# Changing a minibinder against a Thermoprotei PUA domain

The binder covers a patch of a PUA domain containing protein from Thermoprotei, where a methionine-rich strand runs beside short helices and loops bearing aromatic and charged side chains. It is a 90-residue helical minibinder that meets this surface mainly through helices 3 and 4.

Target sequence: MIRRRLSDQELEELRYIAALQFGVSGEFIPEEAKGEFSKNTLKLRRVIVDDKPYLSVRASDYRFNLHIPSGLVLNRLLPHPRLRVYVMERYSEFVARGGNVFCKHVMMADPDIRPEDEVLVVDEKGNLLAVGRAVKPGWEMVFYKWGEAVRIRQGVRE

Starting binder: MEELREELKKKTIEEMLELLEKLLKEAEEILESGDYDEDTRRHIEIVQYAAGQLYTEFRQAAENGDEDPEDFFDKAVDIILTIIEVIKKY

Predicted starting complex, target first:
């Protein structure tokens, strides 16, 4: 892996992808962000902020995977309920420690979430618990009692 | 809480719709009346939204003549208990 500052063009391209995927302004990816590049393919694999993984980049389609730092920023920038899955208080600690979200955990969700979306899993007050990937549409997460709703990538207390 | 849960389990779909309408109105009145910090306001707004999602689901059930699965009803009771706990603080 080679870590270096992003060029202005690279930064602009990444901000455009974030706008398409999440609907956020350019501030989501700060100016000082660095990239980690594969030595073998020279493709960008991660975005680094403050020496921590901020986003991962999918090689196949250039979509972002969230990490907790980017999830915290996204949770600040996006209006509720956009891209959020809200879990009931009694399940918050389990999810914060990286437990996967099942439909029985879900109090409410952005109904427009699609399977494979990167989502924010939050408590009843909207505070971030985890980031992960939706398994079901958001409306199904609320309607069903059983089944996996979100596969967690990282919990805030993991 | 178990006593309220058992009461909720006995409700018909129409009674659930009436309850959810009341909870939606109570949440709106709290939001209109108060100087709450941002966390409190967001909490009430979130439970108001949750009540709205449940209302939509029970409305569909009423129109379709009680075809909802028992598992959805049990889950809705859990969500409503959460909503009531939040609203009750005010």

All structures and binding effects here come from computation, not measurement. Each step changes the current lead, which at first is the starting binder.

## Helix 4 and the surface around target V142

The first step is E57W/K75F. Binder E57 rests on target F143, while binder K75 hydrogen-bonds to the target backbone at C103, V106, M141, V142 and Y144. As for this pair, the binder ends up binding worse in the prediction. W57 reaches target W139 and F75 lies against C103, K104, V142 and K145, but the backbone bonds and binder D74's salt bridge disappear. A ring probably cannot replace an ammonium group among backbone oxygens.

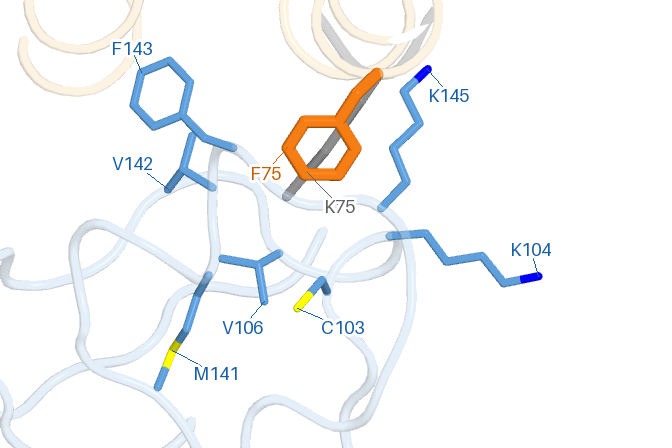
K75F near target C103, V142 and K145, with the old side chain gray, the new one orange and target residues blue. Throughout, dashed lines are the polar contacts of just the one model drawn; the description keeps to bonds found in a majority of the models.

Binder D74 forms a salt bridge with target K145, and T82 only grazes target M88, M107 and E124. Logged D74E/T82I. Predicted affinity: improved. E74 keeps the bridge and I82 settles against all three neighbors, though binder H43 loses target E124. Fuller packing by the methionines is a plausible reason, but the changes are not separated. Both enter the current lead.

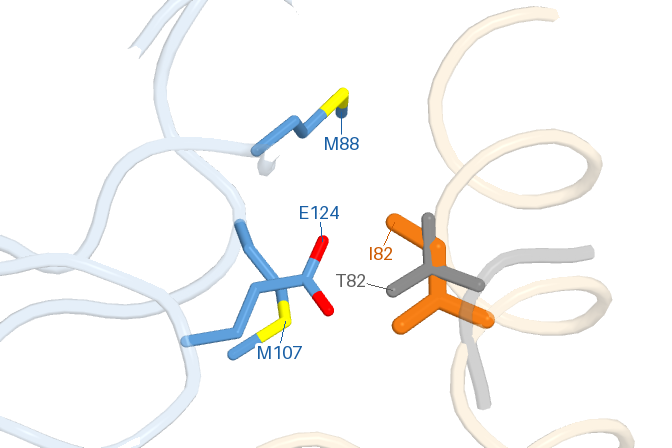
T82I beside target M88, M107 and E124.

Next is E57Q/F72L/K75Q/D78P. Binder E57 and F72 lie on target F143, K75 holds the backbone, and D78 pairs with target R90. The set is worth a look, because it impairs predicted binding. Q75 retains bonds only to target C103 and V142, L72 pulls back from F143, and P78 trades the salt bridge for contact with M88. Proline may also strain helix 4.

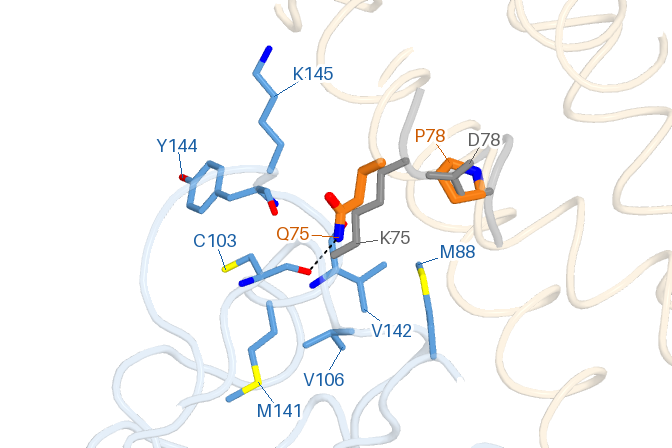
K75Q and D78P with target M88, C103 and V142.

## Helix 3, from target H80 to F143

In the current lead, binder H43 touches target K125, Q53 bonds to the A109 backbone, E57 meets F143 and E74 pairs with K145. With H43L/Q53I/E57R/E74Q in place, the target is predicted to be engaged far worse. I53 swaps its bond for contact with target V142, R57 bonds to the F143 backbone, Q74 keeps a hydrogen bond to K145, and L43 makes little contact. Binder I46 and Y49 also lose partners, so the cost may be shared.

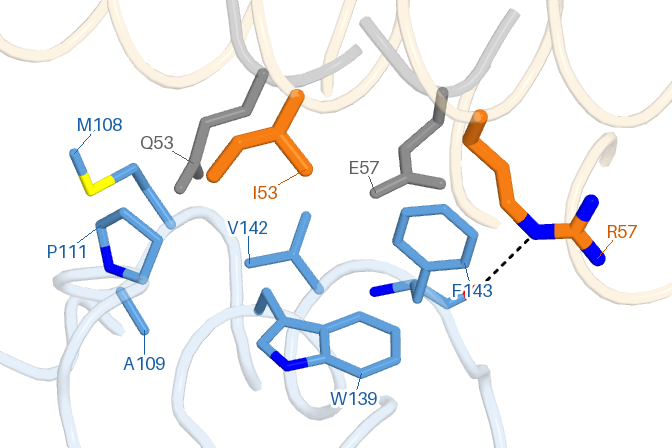
Q53I and E57R near target A109, V142 and F143.

Y49F/E74Y alters binder Y49, which sits on target P81, M108 and P111, and E74, the partner of target K145. Here the binder ends up with about the same predicted binding, and the lead stays. F49 keeps the same neighbors, while Y74 has no lasting contact. Neither the hydroxyl nor the salt bridge appears essential.

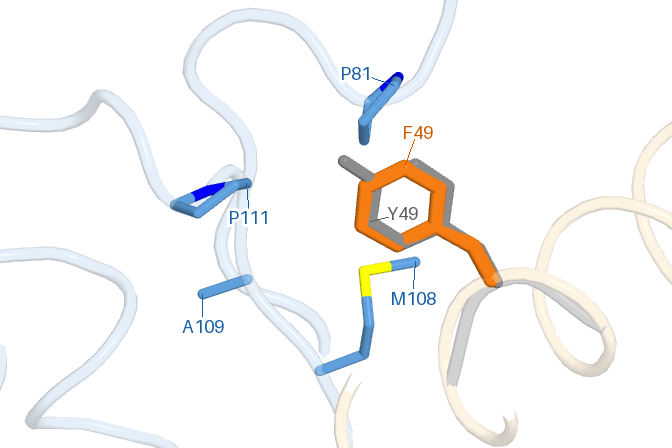
Y49F against target P81, M108 and P111.

Binder Q53 bonds to target A109, D68 skims F143, D71 contacts K145 and W146, and F72 rests on F143. Logged Q53L/D68R/D71G/F72M. Predicted affinity: maintained, with no new lead. L53 lies on target M108 and M72 on F143, while R68 and G71 contribute little contact. Binder H43 regains target E124 and D78 loses its bridge to R90, so gains and losses may cancel.

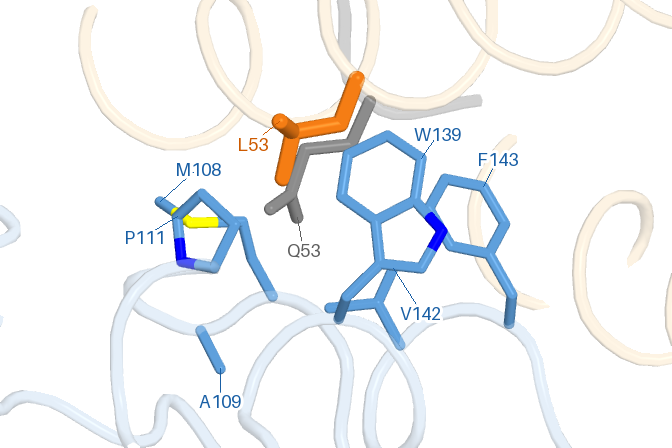
Q53L near target M108, A109 and V142.

Y49F/K75I revisits the binder's ring on target P81, M108 and P111 and its backbone-bonding lysine. The pair deserves a look, because it sharply impairs predicted binding. I75 touches target F143, Y144 and K145 but cannot bond to the backbone; F49 loses P111, and binder D71 loses its bond to W146. Since Y49F was tolerated earlier, losing the lysine is the likelier cause.

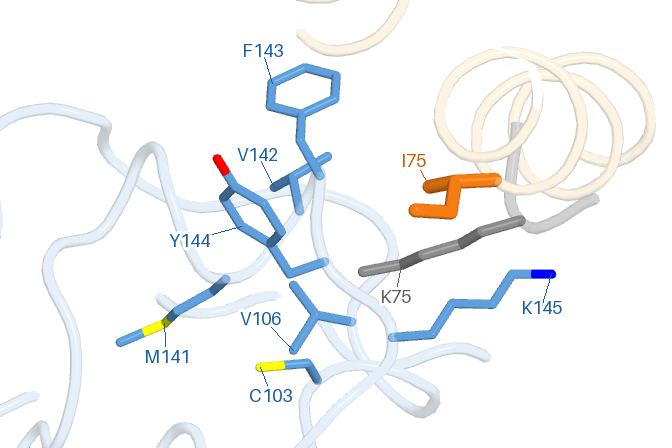
K75I among target V142, F143, Y144 and K145.

Binder E26 and T40 have no stable target contact, Y49 covers target P81, M108 and P111, and E57 meets F143. With E26Q/T40V/Y49L/E57L in place, the target is predicted to be engaged better than by the current lead. L49 touches target H80, P81 and M108, and L57 spans V142 and F143. Q26 and V40 stay off the target, and binder D78 loses its salt bridge. Leucine plausibly suits these nonpolar patches, though no change is isolated. All four are carried forward.

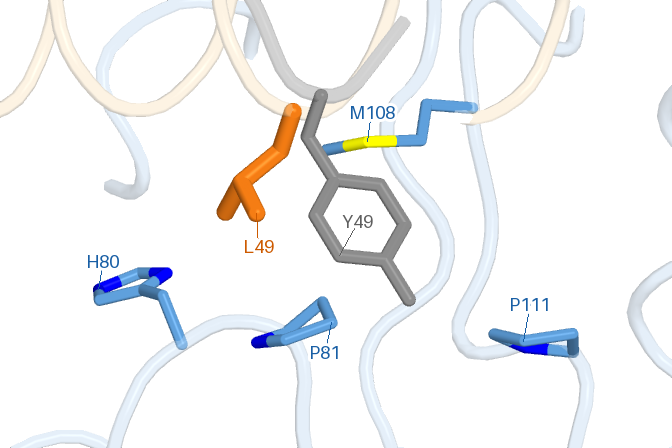
Y49L with target H80, P81, M108 and P111.

## The interface and its surroundings

E67P/E70A changes a binder loop residue and one in helix 4, neither in steady contact with the target. The binder is predicted to end up binding about as well as before, so the lead stands. The replacements also stay clear of the target, which probably explains the indifference.

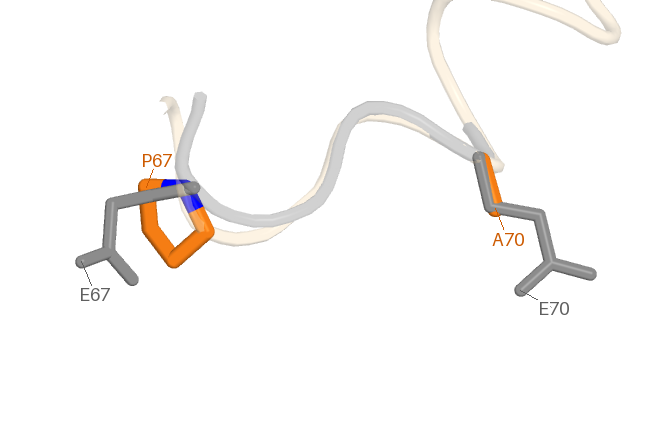
E67P and E70A, with no target residue close enough to draw.

Binder I46 lies on target Y86 and K125, L49 on H80, P81 and M108, and L57 on V142 and F143, while K75 grips the backbone. Logged I46D/L49S/L57Q/K75Q. Predicted affinity: much worsened. No reliable bound arrangement emerges, so new contacts cannot be assigned. Stripping nonpolar side chains from helix 3 along with the lysine probably removes too much support.

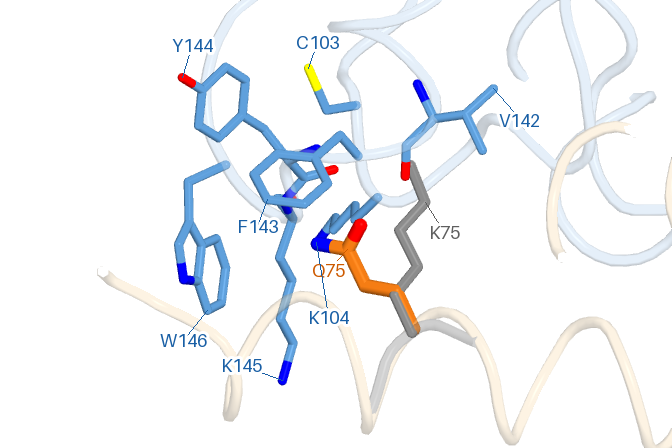
K75Q near target C103, V142 and Y144, with the variant laid onto the earlier design's pose.

Next comes L4I/A50S/Q53Y/I79L. Binder L4 is off the interface, A50 touches target M108, Q53 meets A109 and V142, and I79 rests on M107. This set merits a look, because it greatly impairs modelled binding. S50 bonds to the target's M107 backbone, Y53 spreads over M108, P111, W139 and V142, and L79 adds M88. However, the A109 bond goes, binder L49 loses H80 and M108, and I82 loses M107. Extra bulk may push neighboring residues out of place.

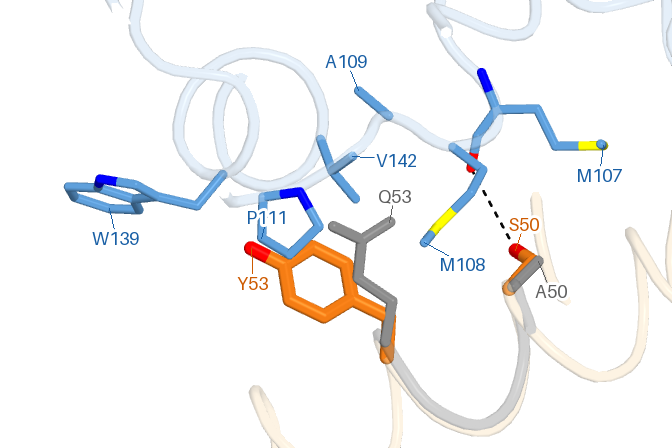
Q53Y and A50S near target M107, M108 and W139.

Of the binder residues in Q26E/G52L/D66S/D78E, only D78 reaches the target, brushing M88 and R90. With these changes in place, the target is engaged about as well in the prediction, and the lead is kept. E78 only skims target M88 and the others make no lasting contact, so the interface seems little affected.

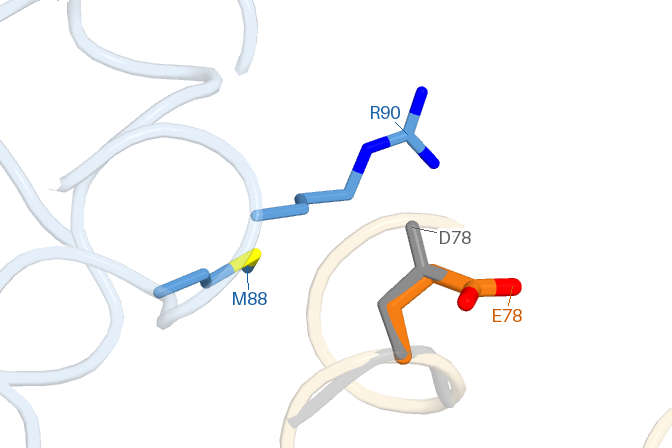
D78E near target M88 and R90.

Q53E/D78A changes the binder glutamine that meets target A109 and V142, along with the loosely placed aspartate. Predicted binding ends up about the same, leaving the lead unchanged. E53 preserves both contacts, probably by accepting a hydrogen bond as glutamine can. A78 grazes target M88, suggesting that an acid is dispensable here.

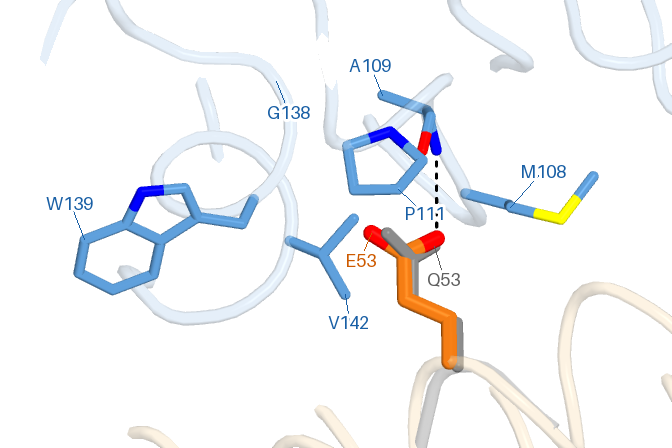
Q53E beside target A109 and V142.

## Across the helical face

Binder L49 sits on target H80, P81 and M108, and K75 bonds to the backbone around V142. Logged L49W/K75W. Predicted affinity: greatly worsened. W49 extends to target Y86, A109 and D110, while W75 lies on V142 and K145 without the backbone bonds. Binder D71 and E74 lose their polar links too. Larger rings apparently cannot make up for these losses.

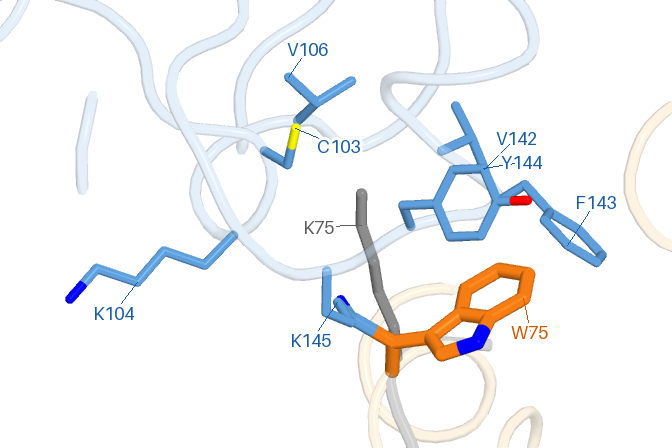
K75W near target V142, Y144 and K145.

Binder R42 touches target H80, H43 touches K125, I46 lies on Y86 and K125, and L54 skims V142. R42H/H43K/I46S/L54E is worth a look, because it severely impairs predicted binding. The model finds no dependable placement for the binder. Lost packing at 46, a lysine facing target K125, or an acid near V142 could each contribute.

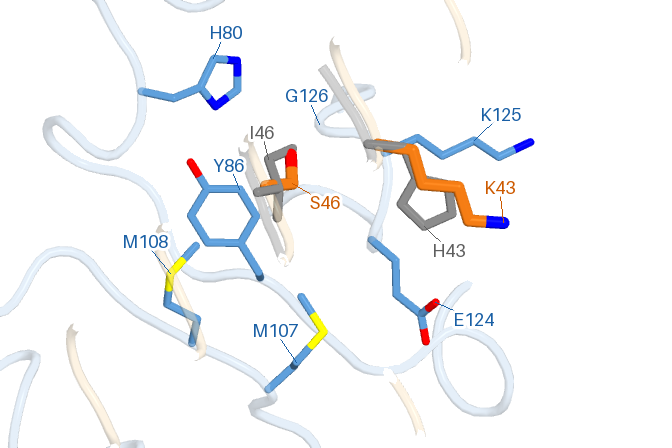
I46S and H43K near target Y86, E124 and K125, with the variant laid onto the earlier design's pose.

Binder L24 and Q60 hold no steady target contact. With L24A/Q60N in place, the target is predicted to be engaged as well as by the current lead, which stays. Both replacements remain off the target, consistent with the lack of effect.

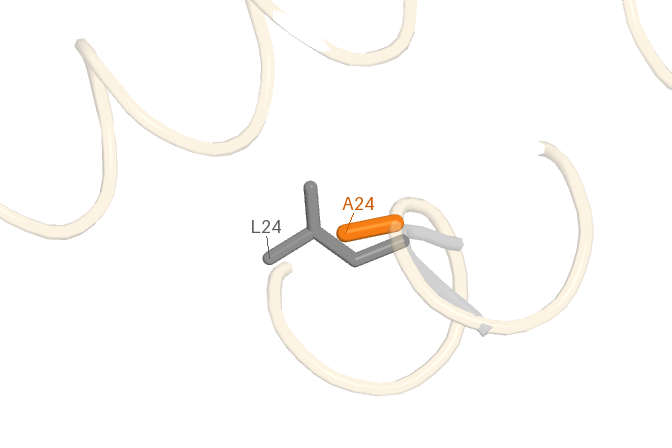
L24A, with no target residue near enough to show.

## What the target wants

The best design carries E26Q/T40V/Y49L/E57L/D74E/T82I. It is predicted to bind better than the start, with a confidently modelled interface.

Final binder: MEELREELKKKTIEEMLELLEKLLKQAEEILESGDYDEDVRRHIEIVQLAAGQLYTLFRQAAENGDEDPEDFFEKAVDIILIIIEVIKKY

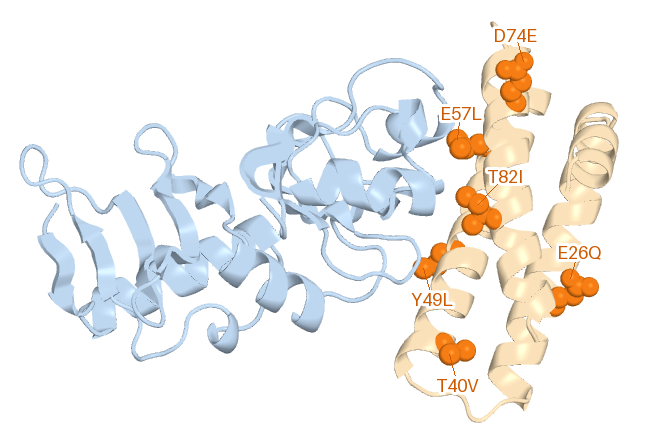
The whole final complex, with the target pale blue, the binder pale orange and side chains that differ from the start as orange spheres.

The predictions favor lysine at binder position 75, bonding to the target backbone at C103, V106, M141, V142 and Y144. Every variant replacing it fares worse, although each includes other changes.

Around that anchor they favor moderate nonpolar side chains: binder I46 on target Y86, L49 and A50 on M108, L57 and F72 on F143, and I79 and I82 on M107. Binder position 53 accepts glutamine or glutamate for the bond to target A109, and leucine is tolerated in one combination. The polar links from binder positions 71, 74 and 78 appear negotiable.

The predictions argue against rings or other uncharged residues at 75, and against combinations that make helix 3's nonpolar face polar or add bulk with W49 or Y53. More contact alone does not ensure better predicted binding.